Biochemist: One phenylalanine on the target's sheet has four binder side chains around it. What are we looking at?

Structural biologist: A Big-1 domain-containing protein from Enterobacteriaceae, met by the second helix and second strand of a 65-residue minibinder. All the structures and outcomes here are computed, and none is measured.

Biochemist: The target sequence is MQSIGYTPIQERANVGTQEINCIDFCVKEGDTPVGGLTLSFLCNGHARLSHTTQVTDKQGIARVYLASETKEDVSIKAFYYDRGELNFQYAIVNFI

The binder starts as LRRVYRRLSLEEVRARETPELRKMLEFVKREIKKNGIVFIPFAFGGHEYGLDEDGNLYLIYDEPN

Folding the sequences together gives this model.
């Protein structure tokens, strides 16, 4: 079985004040969305995530928000283990 | 609610460790070292765990106040 994820498109974020960016991670098996799957998240840099884990909805989407006080590029990785495979995908957010 | 981080003893780790959990722990450990992160929480098998930079495994859960 194959698990497929994709990287959501990200916009620039502003540092220094409250900044809300969200990333939608989508999980599909072939063309079929996978709901009810718990994803785990990690990020580098000085960013803070709204959730360390999130469950995919019926469209296979898990949304996470992030904030940073530092102007930097942040890599966010979503990962999960399912049926013998560790799957992950990442997104990059430019905090300006 | 109050979020609790309970460090698991070596016996508890051995009792929970499967080849599948070991693969996840190896991945998380590599990410800790690669990114200079001191602690990574993650979901596995219906539980939430945490791994720190020293290799200690934690069970994470919420308790009523």
């Amino acid at each position: 079985m194959q698990s497929i994820g994709y990287t959501p498109i990200q916009e620039r974020a502003n540092v220094g004040t409250q900044e809300i960016n969200c990333i939608d991670f989508c999980v599909k098996e072939g063309d079929t969305p996978v709901g009810g799957l718990t994803l785990s998240f990690l990020c580098n840099g000085h960013a803070r995530l709204s959730h360390t884990t999130q469950v995919t909805d019926k469209q296979g989407i898990a949304r996470v928000y992030l904030a940073s006080e530092t102007k930097e590029d942040v890599s966010i990785k979503a990962f999960y283990y399912d049926r013998g495979e560790l799957n992950f995908q990442y997104a990059i957010v430019n905090f300006i | 609610l109050r979020r609790v981080y309970r460090r698991l003893s070596l016996e508890e780790v051995r009792a929970r460790e499967t080849p599948e959990l070991r693969k996840m722990l190896e991945f998380v450990k590599r990410e800790i070292k690669k990114n200079g992160i001191v602690f990574i929480p993650f979901a596995f098998g219906g539980h939430e765990y945490g791994l720190d930079e020293d290799g200690n495994l934690y069970l994470i859960y919420d308790e009523p106040n």

What is the expected binding outcome of E31Y with F42Y?

Structural biologist: Binder E31 lies against target L42 and forms a salt bridge with K77, while binder F42 touches that phenylalanine, target F79. Binding probably falls sharply compared with the parent sequence, our best design so far. No reliable pose emerges. Losing the charge pair or adding a hydroxyl near F79 could each be responsible.

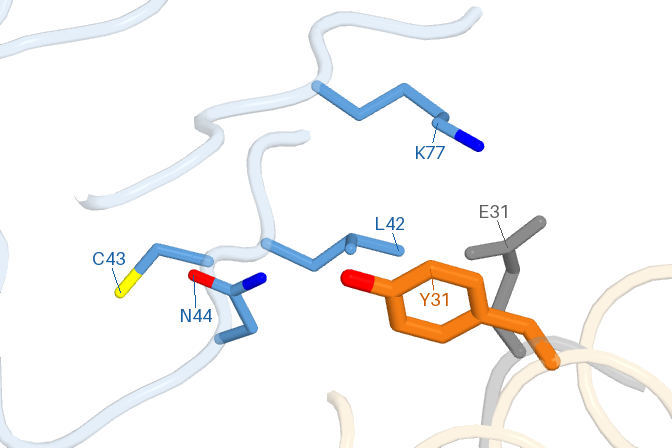
E31Y laid onto the parent's pose near target L42, C43, N44 and K77, with the old side chain gray, the new one orange and the target blue. Each close-up shows one of several predicted models, with close polar atoms joined by dashes; the discussion ignores those that don't recur across predictions.

Biochemist: If N35F were the only difference from the parent sequence, would binding stay the same?

Structural biologist: N35, on the helix, rests against target loop residue N44. No, predicted binding decreases, and the placement becomes uncertain. A large nonpolar ring may be a poor partner for that polar loop residue.

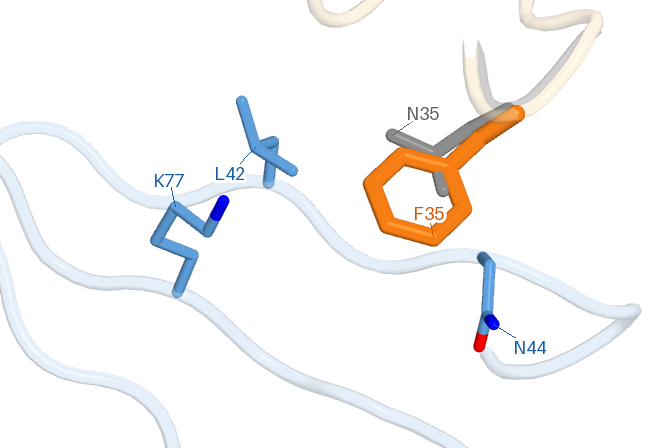
N35F with target L42, N44 and K77.

Biochemist: Do P41L and A43W together reduce affinity?

Structural biologist: On the binder's strand, P41 touches target T52, while A43 touches T38 and hydrogen-bonds to S40 through the backbone. Yes, predicted affinity drops, with no dependable pose. Larger side chains might hold the strand off the sheet, though I cannot separate the two mutations.

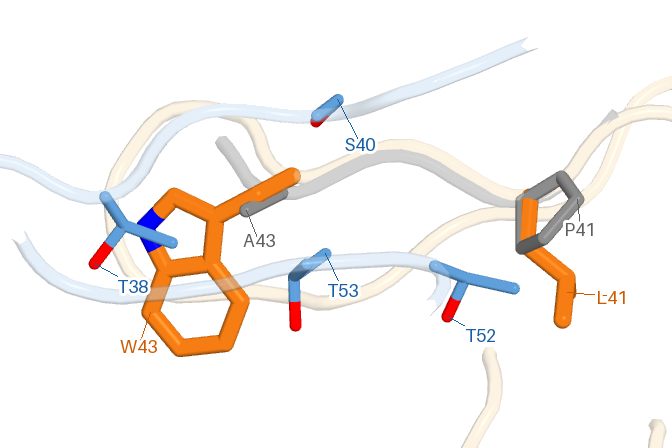
A43W and P41L with target T38, S40, T52 and T53.

Biochemist: Tell me whether E48N hurts or helps.

Structural biologist: E48, on the binder's third strand, hydrogen-bonds to target T52. The mutation is predicted to hurt badly, and the complex is left undefined. Asparagine is shorter and uncharged, so reach or charge may matter, but one hydrogen bond is a thin explanation for so large a loss.

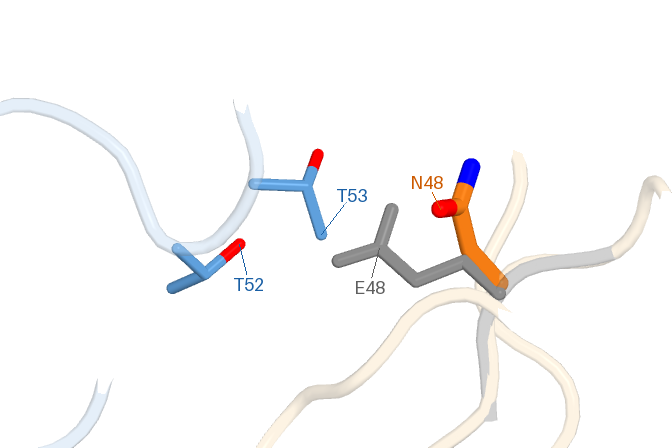
E48N laid onto the parent's pose near target T52 and T53.

Biochemist: How does a candidate with V28A and F42Y bind compared with the parent sequence?

Structural biologist: Binder V28 and F42 both contact target F79, from the helix and strand respectively. The modelled binding is much weaker, without a trustworthy pose. Alanine may leave a gap, and tyrosine may bury a hydroxyl. F42Y has now appeared in two such losses, but never alone.

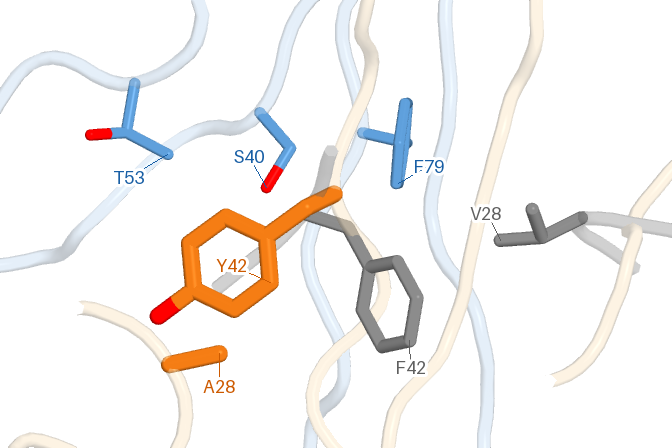
F42Y and V28A with target S40, T53 and F79.

Biochemist: What should we expect from F42L by itself?

Structural biologist: This replaces the binder's ring against target F79. Binding is probably greatly diminished, and the binder finds no settled position. Leucine is still hydrophobic, which suggests that the size and flat face of phenylalanine matter here.

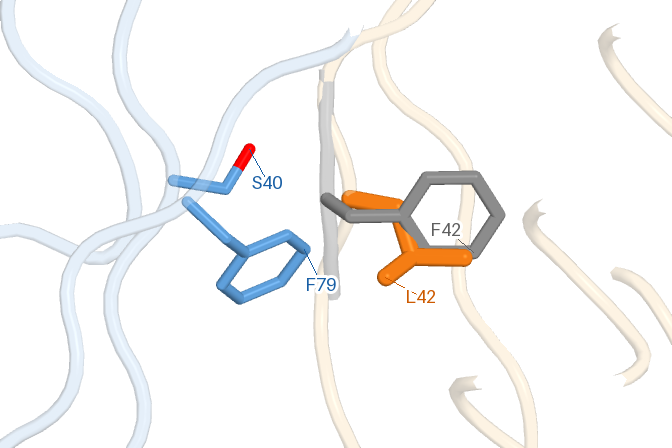
F42L laid onto the parent's pose near target S40 and F79.

Biochemist: Would binding hold steady with only M24I?

Structural biologist: M24 reaches from the helix to target F79, Y80, Y81 and L86. No, computed binding falls steeply, and the pose is unresolved. Flexible, unbranched methionine can plausibly fit among those residues in a way that isoleucine, branched near the backbone, cannot.

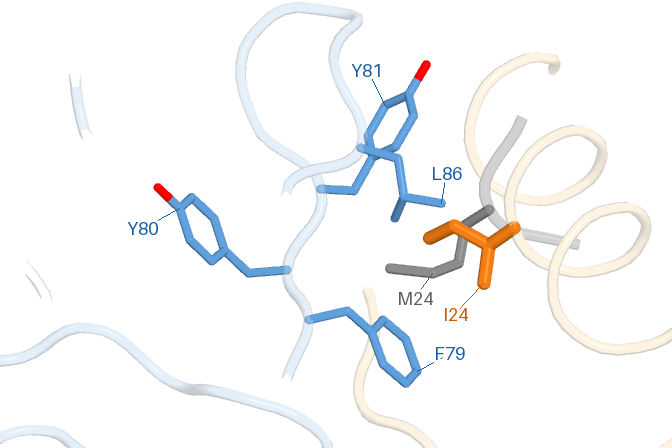
M24I with target F79, Y80, Y81 and L86.

Biochemist: Does E31D lower affinity?

Structural biologist: This is the binder glutamate that touches target L42 and pairs with K77. Yes, predicted affinity drops a long way, with no clear docking. Aspartate keeps the charge but is one carbon shorter, so the position seems to need length too.

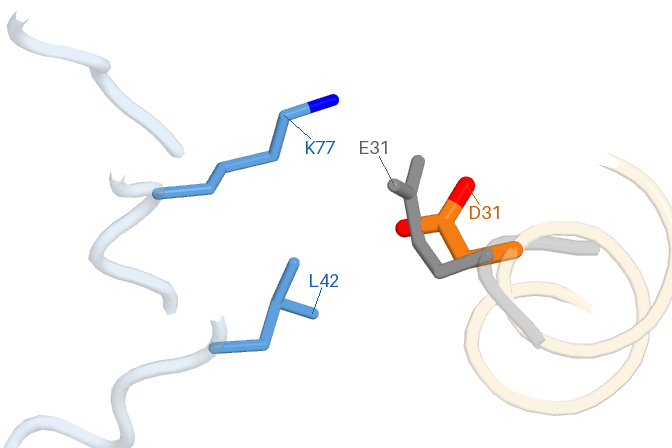
E31D laid onto the parent's pose near target L42 and K77.

Biochemist: Would you say K23E with K34E hurts or helps?

Structural biologist: Both are on the helix, where K23 leans on target Y81 and K34 sits near the like charge of target K77. The pair is predicted to help greatly, and this candidate becomes the parent sequence. E23 still touches Y81, and E34 makes no lasting contact. Relief of repulsion from K77 is a plausible reason, though neither mutation is isolated. Binder E48 also loses its hydrogen bond to T52, so that bond appears dispensable here.

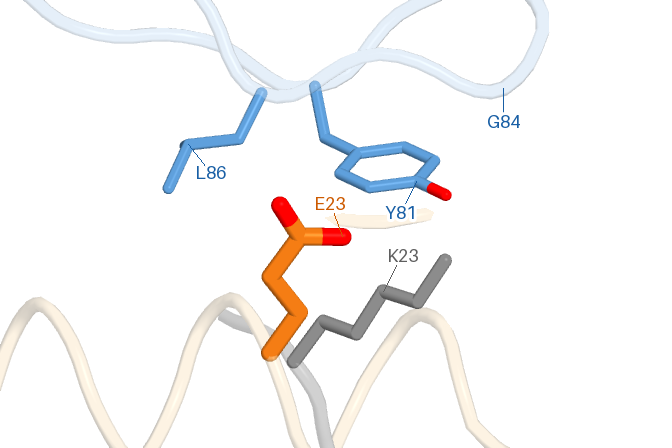
K23E with target Y81, G84 and L86.

Biochemist: How does adding F27Y and I40F compare with that new parent sequence?

Structural biologist: Binder F27 nestles against target F79, L86 and F88, and binder I40 against target L42. Modelled binding is far weaker, and no convincing complex forms. The hydroxyl may not suit that hydrophobic patch, or a ring may crowd position 40.

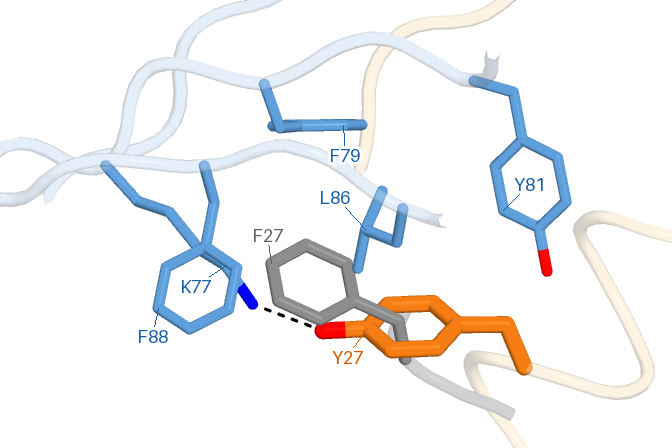
F27Y with target K77, F79, Y81, L86 and F88.

Biochemist: What is the likely outcome of M24V with A43T?

Structural biologist: Binder M24 spans target F79, Y80, Y81 and L86, while binder A43 sits by T38 and bonds to S40. Predicted binding is greatly diminished, with the pose in doubt. Valine branches early, like the isoleucine at position 24, and may share its difficulty. The threonine's part is unknown.

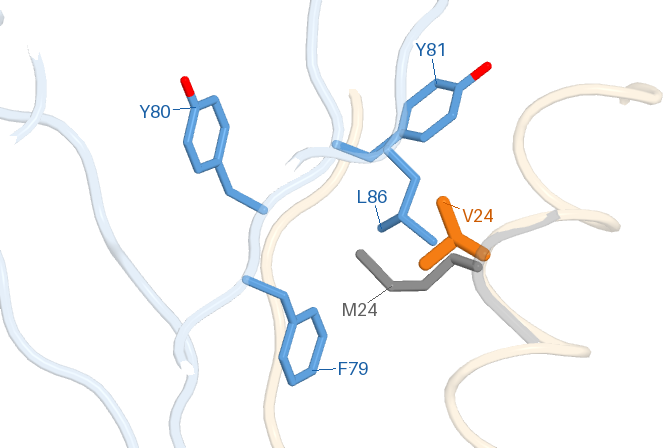
M24V with target F79, Y80, Y81 and L86.

Biochemist: With I40Q as the only difference, would binding be unchanged?

Structural biologist: I40, on the binder's strand, contacts target L42. No, predicted binding increases, and the mutation joins the parent sequence. Q40 keeps that contact and adds a hydrogen bond to the backbone of target F41. Its slender stem can apparently lie along the leucine while its amide finds a polar partner.

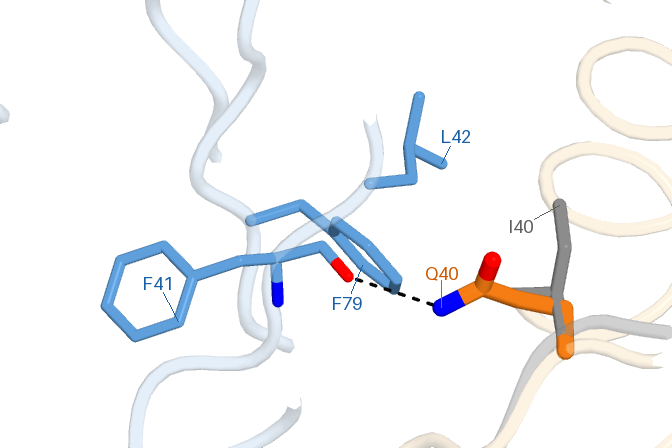
I40Q with target F41, L42 and F79.

Biochemist: Do E20L and Q40Y together cost affinity?

Structural biologist: Binder E20 rests on target Y81, and Q40 has the contacts with target F41 and L42 just described. Yes, computed affinity falls heavily, and the binder cannot be placed reliably. Losing the glutamine's hydrogen bond may contribute, but this pair cannot apportion the effect.

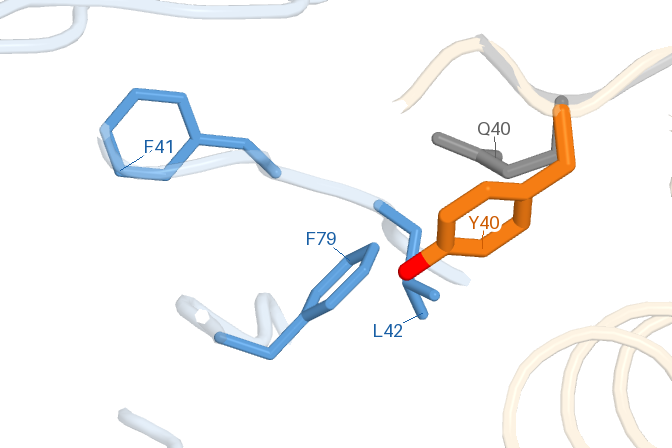
Q40Y laid onto the parent's pose near target F41, L42 and F79.

Biochemist: Then does Q40Y alone hurt or help?

Structural biologist: It replaces the same glutamine beside target F41 and L42, with binder E20 intact. It is predicted to hurt severely, again without a firm pose. That suffices to explain the previous loss and leaves E20L unjudged. Isoleucine also lacks the hydrogen bond yet docks, so the ring's bulk is a likely problem.

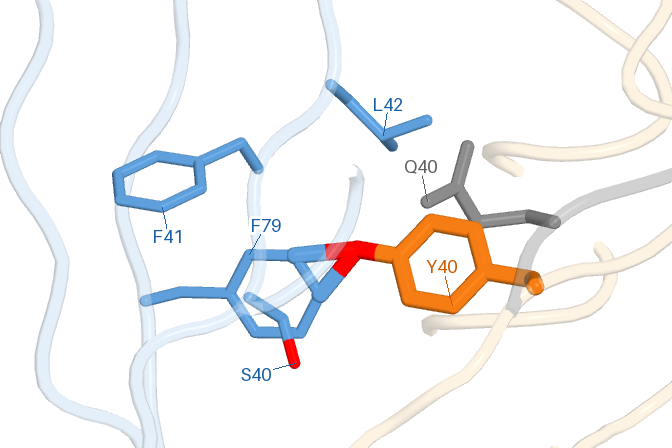
Q40Y with target S40, F41, L42 and F79.

Biochemist: Describe how the E26R candidate binds relative to the parent sequence.

Structural biologist: E26 is on the helix, with no persistent target contact. The candidate is expected to bind about as well, and the parent sequence stays. R26 makes no steady contact either, which probably explains why reversing the charge matters so little.

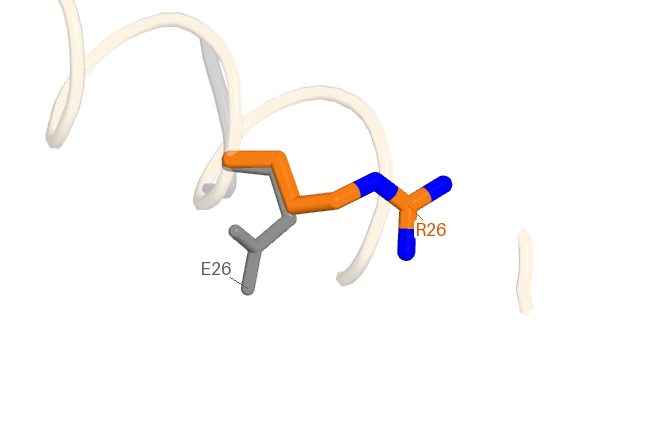
E26R, with no target residue close enough to be drawn.

Biochemist: What do you expect from F27I with E31D?

Structural biologist: Binder F27 covers target F79, L86 and F88, and binder E31 meets L42 and K77. Binding is probably much diminished, with no credible pose. Isoleucine may cover less of the patch, but E31D alone causes a large predicted loss in the starting design and could account for this one.

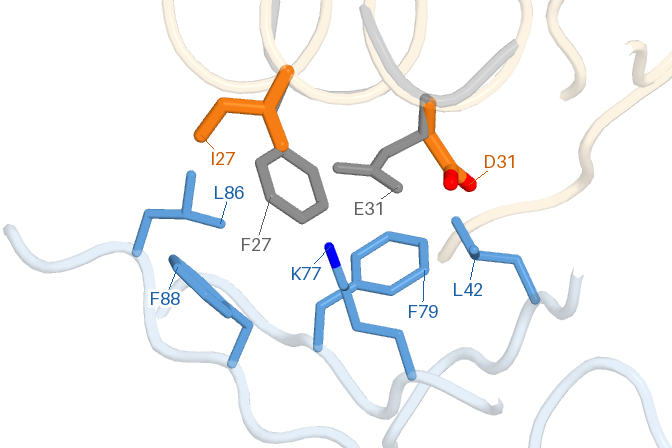
F27I and E31D laid onto the parent's pose near target L42, K77, F79, L86 and F88.

Biochemist: If only N35G changed, would binding remain the same?

Structural biologist: This is the binder asparagine against target N44. No, predicted binding decreases markedly. G35 just grazes target N44 and G45, and glycine may also loosen the helix. Together with N35F, this suggests that a modest side chain fits better than a large ring or none.

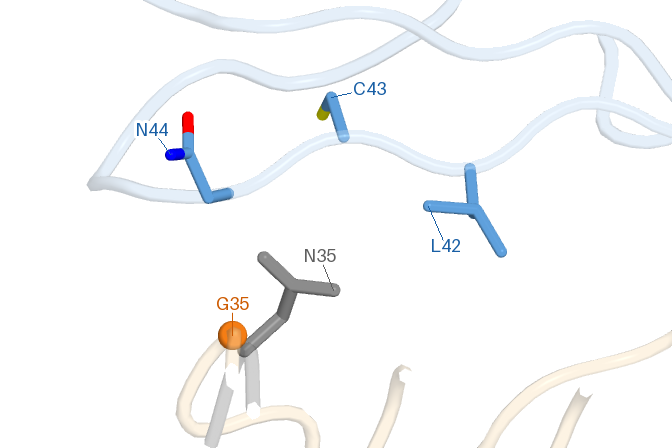
N35G with target L42, C43 and N44.

Biochemist: Does F27Q reduce affinity?

Structural biologist: It changes only the binder's ring on target F79, L86 and F88. Yes, modelled affinity drops sharply, and the arrangement becomes uncertain. Unlike position 40, this hydrophobic patch probably offers a glutamine amide no partner to repay the lost packing.

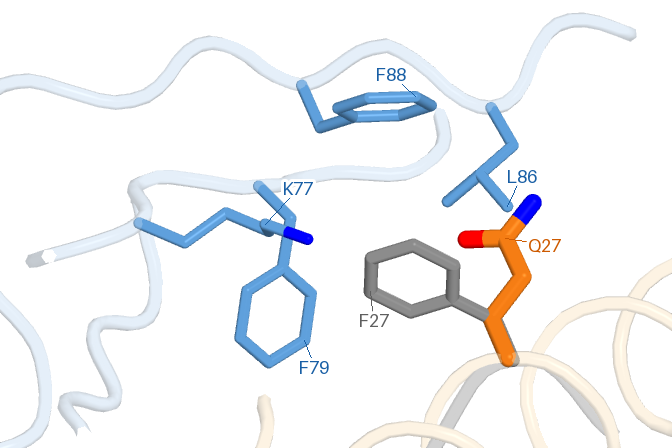
F27Q laid onto the parent's pose near target K77, F79, L86 and F88.

Biochemist: Say whether F44L hurts or helps.

Structural biologist: F44, on the binder's strand, lies against target Y81. The mutation is predicted to help, and it is carried forward. L44 touches the same tyrosine. The smaller side chain may fit more comfortably, but the contacts do not explain the gain.

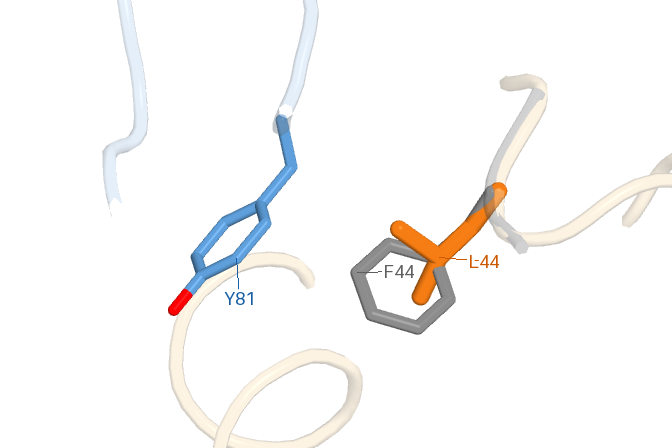
F44L with target Y81.

Biochemist: Which design is best overall?

Structural biologist: The one carrying K23E, K34E, I40Q and F44L: LRRVYRRLSLEEVRARETPELREMLEFVKREIKENGIVFQPFALGGHEYGLDEDGNLYLIYDEPN

It is predicted to bind far better than the starting design, and its interface is modelled with confidence. In that complex, binder E23 also hydrogen-bonds to target Y81, and binder loop residue I37 touches target L42.

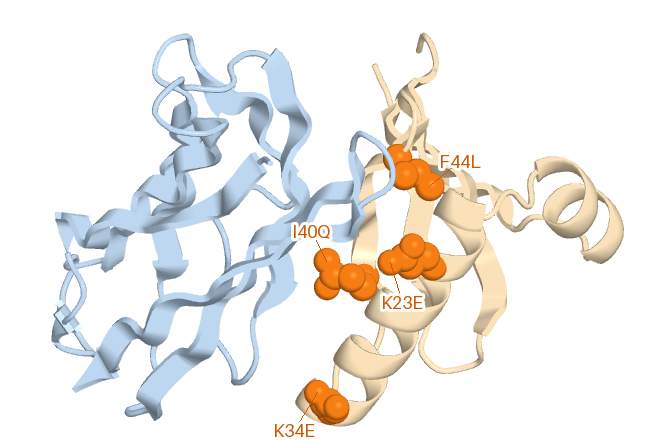
The whole final complex, with the target pale blue, the binder pale orange and the side chains that differ from the start as orange spheres.

Biochemist: So what does this target want from a binder?

Structural biologist: The predictions favor a close hydrophobic fit around target F79 and its neighbors Y81, L86 and F88. On the binder, that means flexible methionine at 24 and phenylalanine at 27 and 42, with V28 alongside and leucine preferred to phenylalanine at 44.

Around that core, they favor a full-length glutamate at binder 31 for target K77, glutamine at 40 for the target's F41 backbone, and asparagine at 35 against target N44. Glutamates at binder 23 and 34 are favored as a pair. Binder P41 and A43 hold the strand against the target, though the case for keeping them rests only on paired mutations.

The models argue against early branching at binder 24, a polar amide at 27, a shorter acid at 31, glycine or a large ring at 35, a bulky aromatic at 40 and leucine at 42. Positive charge near target K77 is probably best avoided too, and E48 deserves caution even though its hydrogen bond does not persist.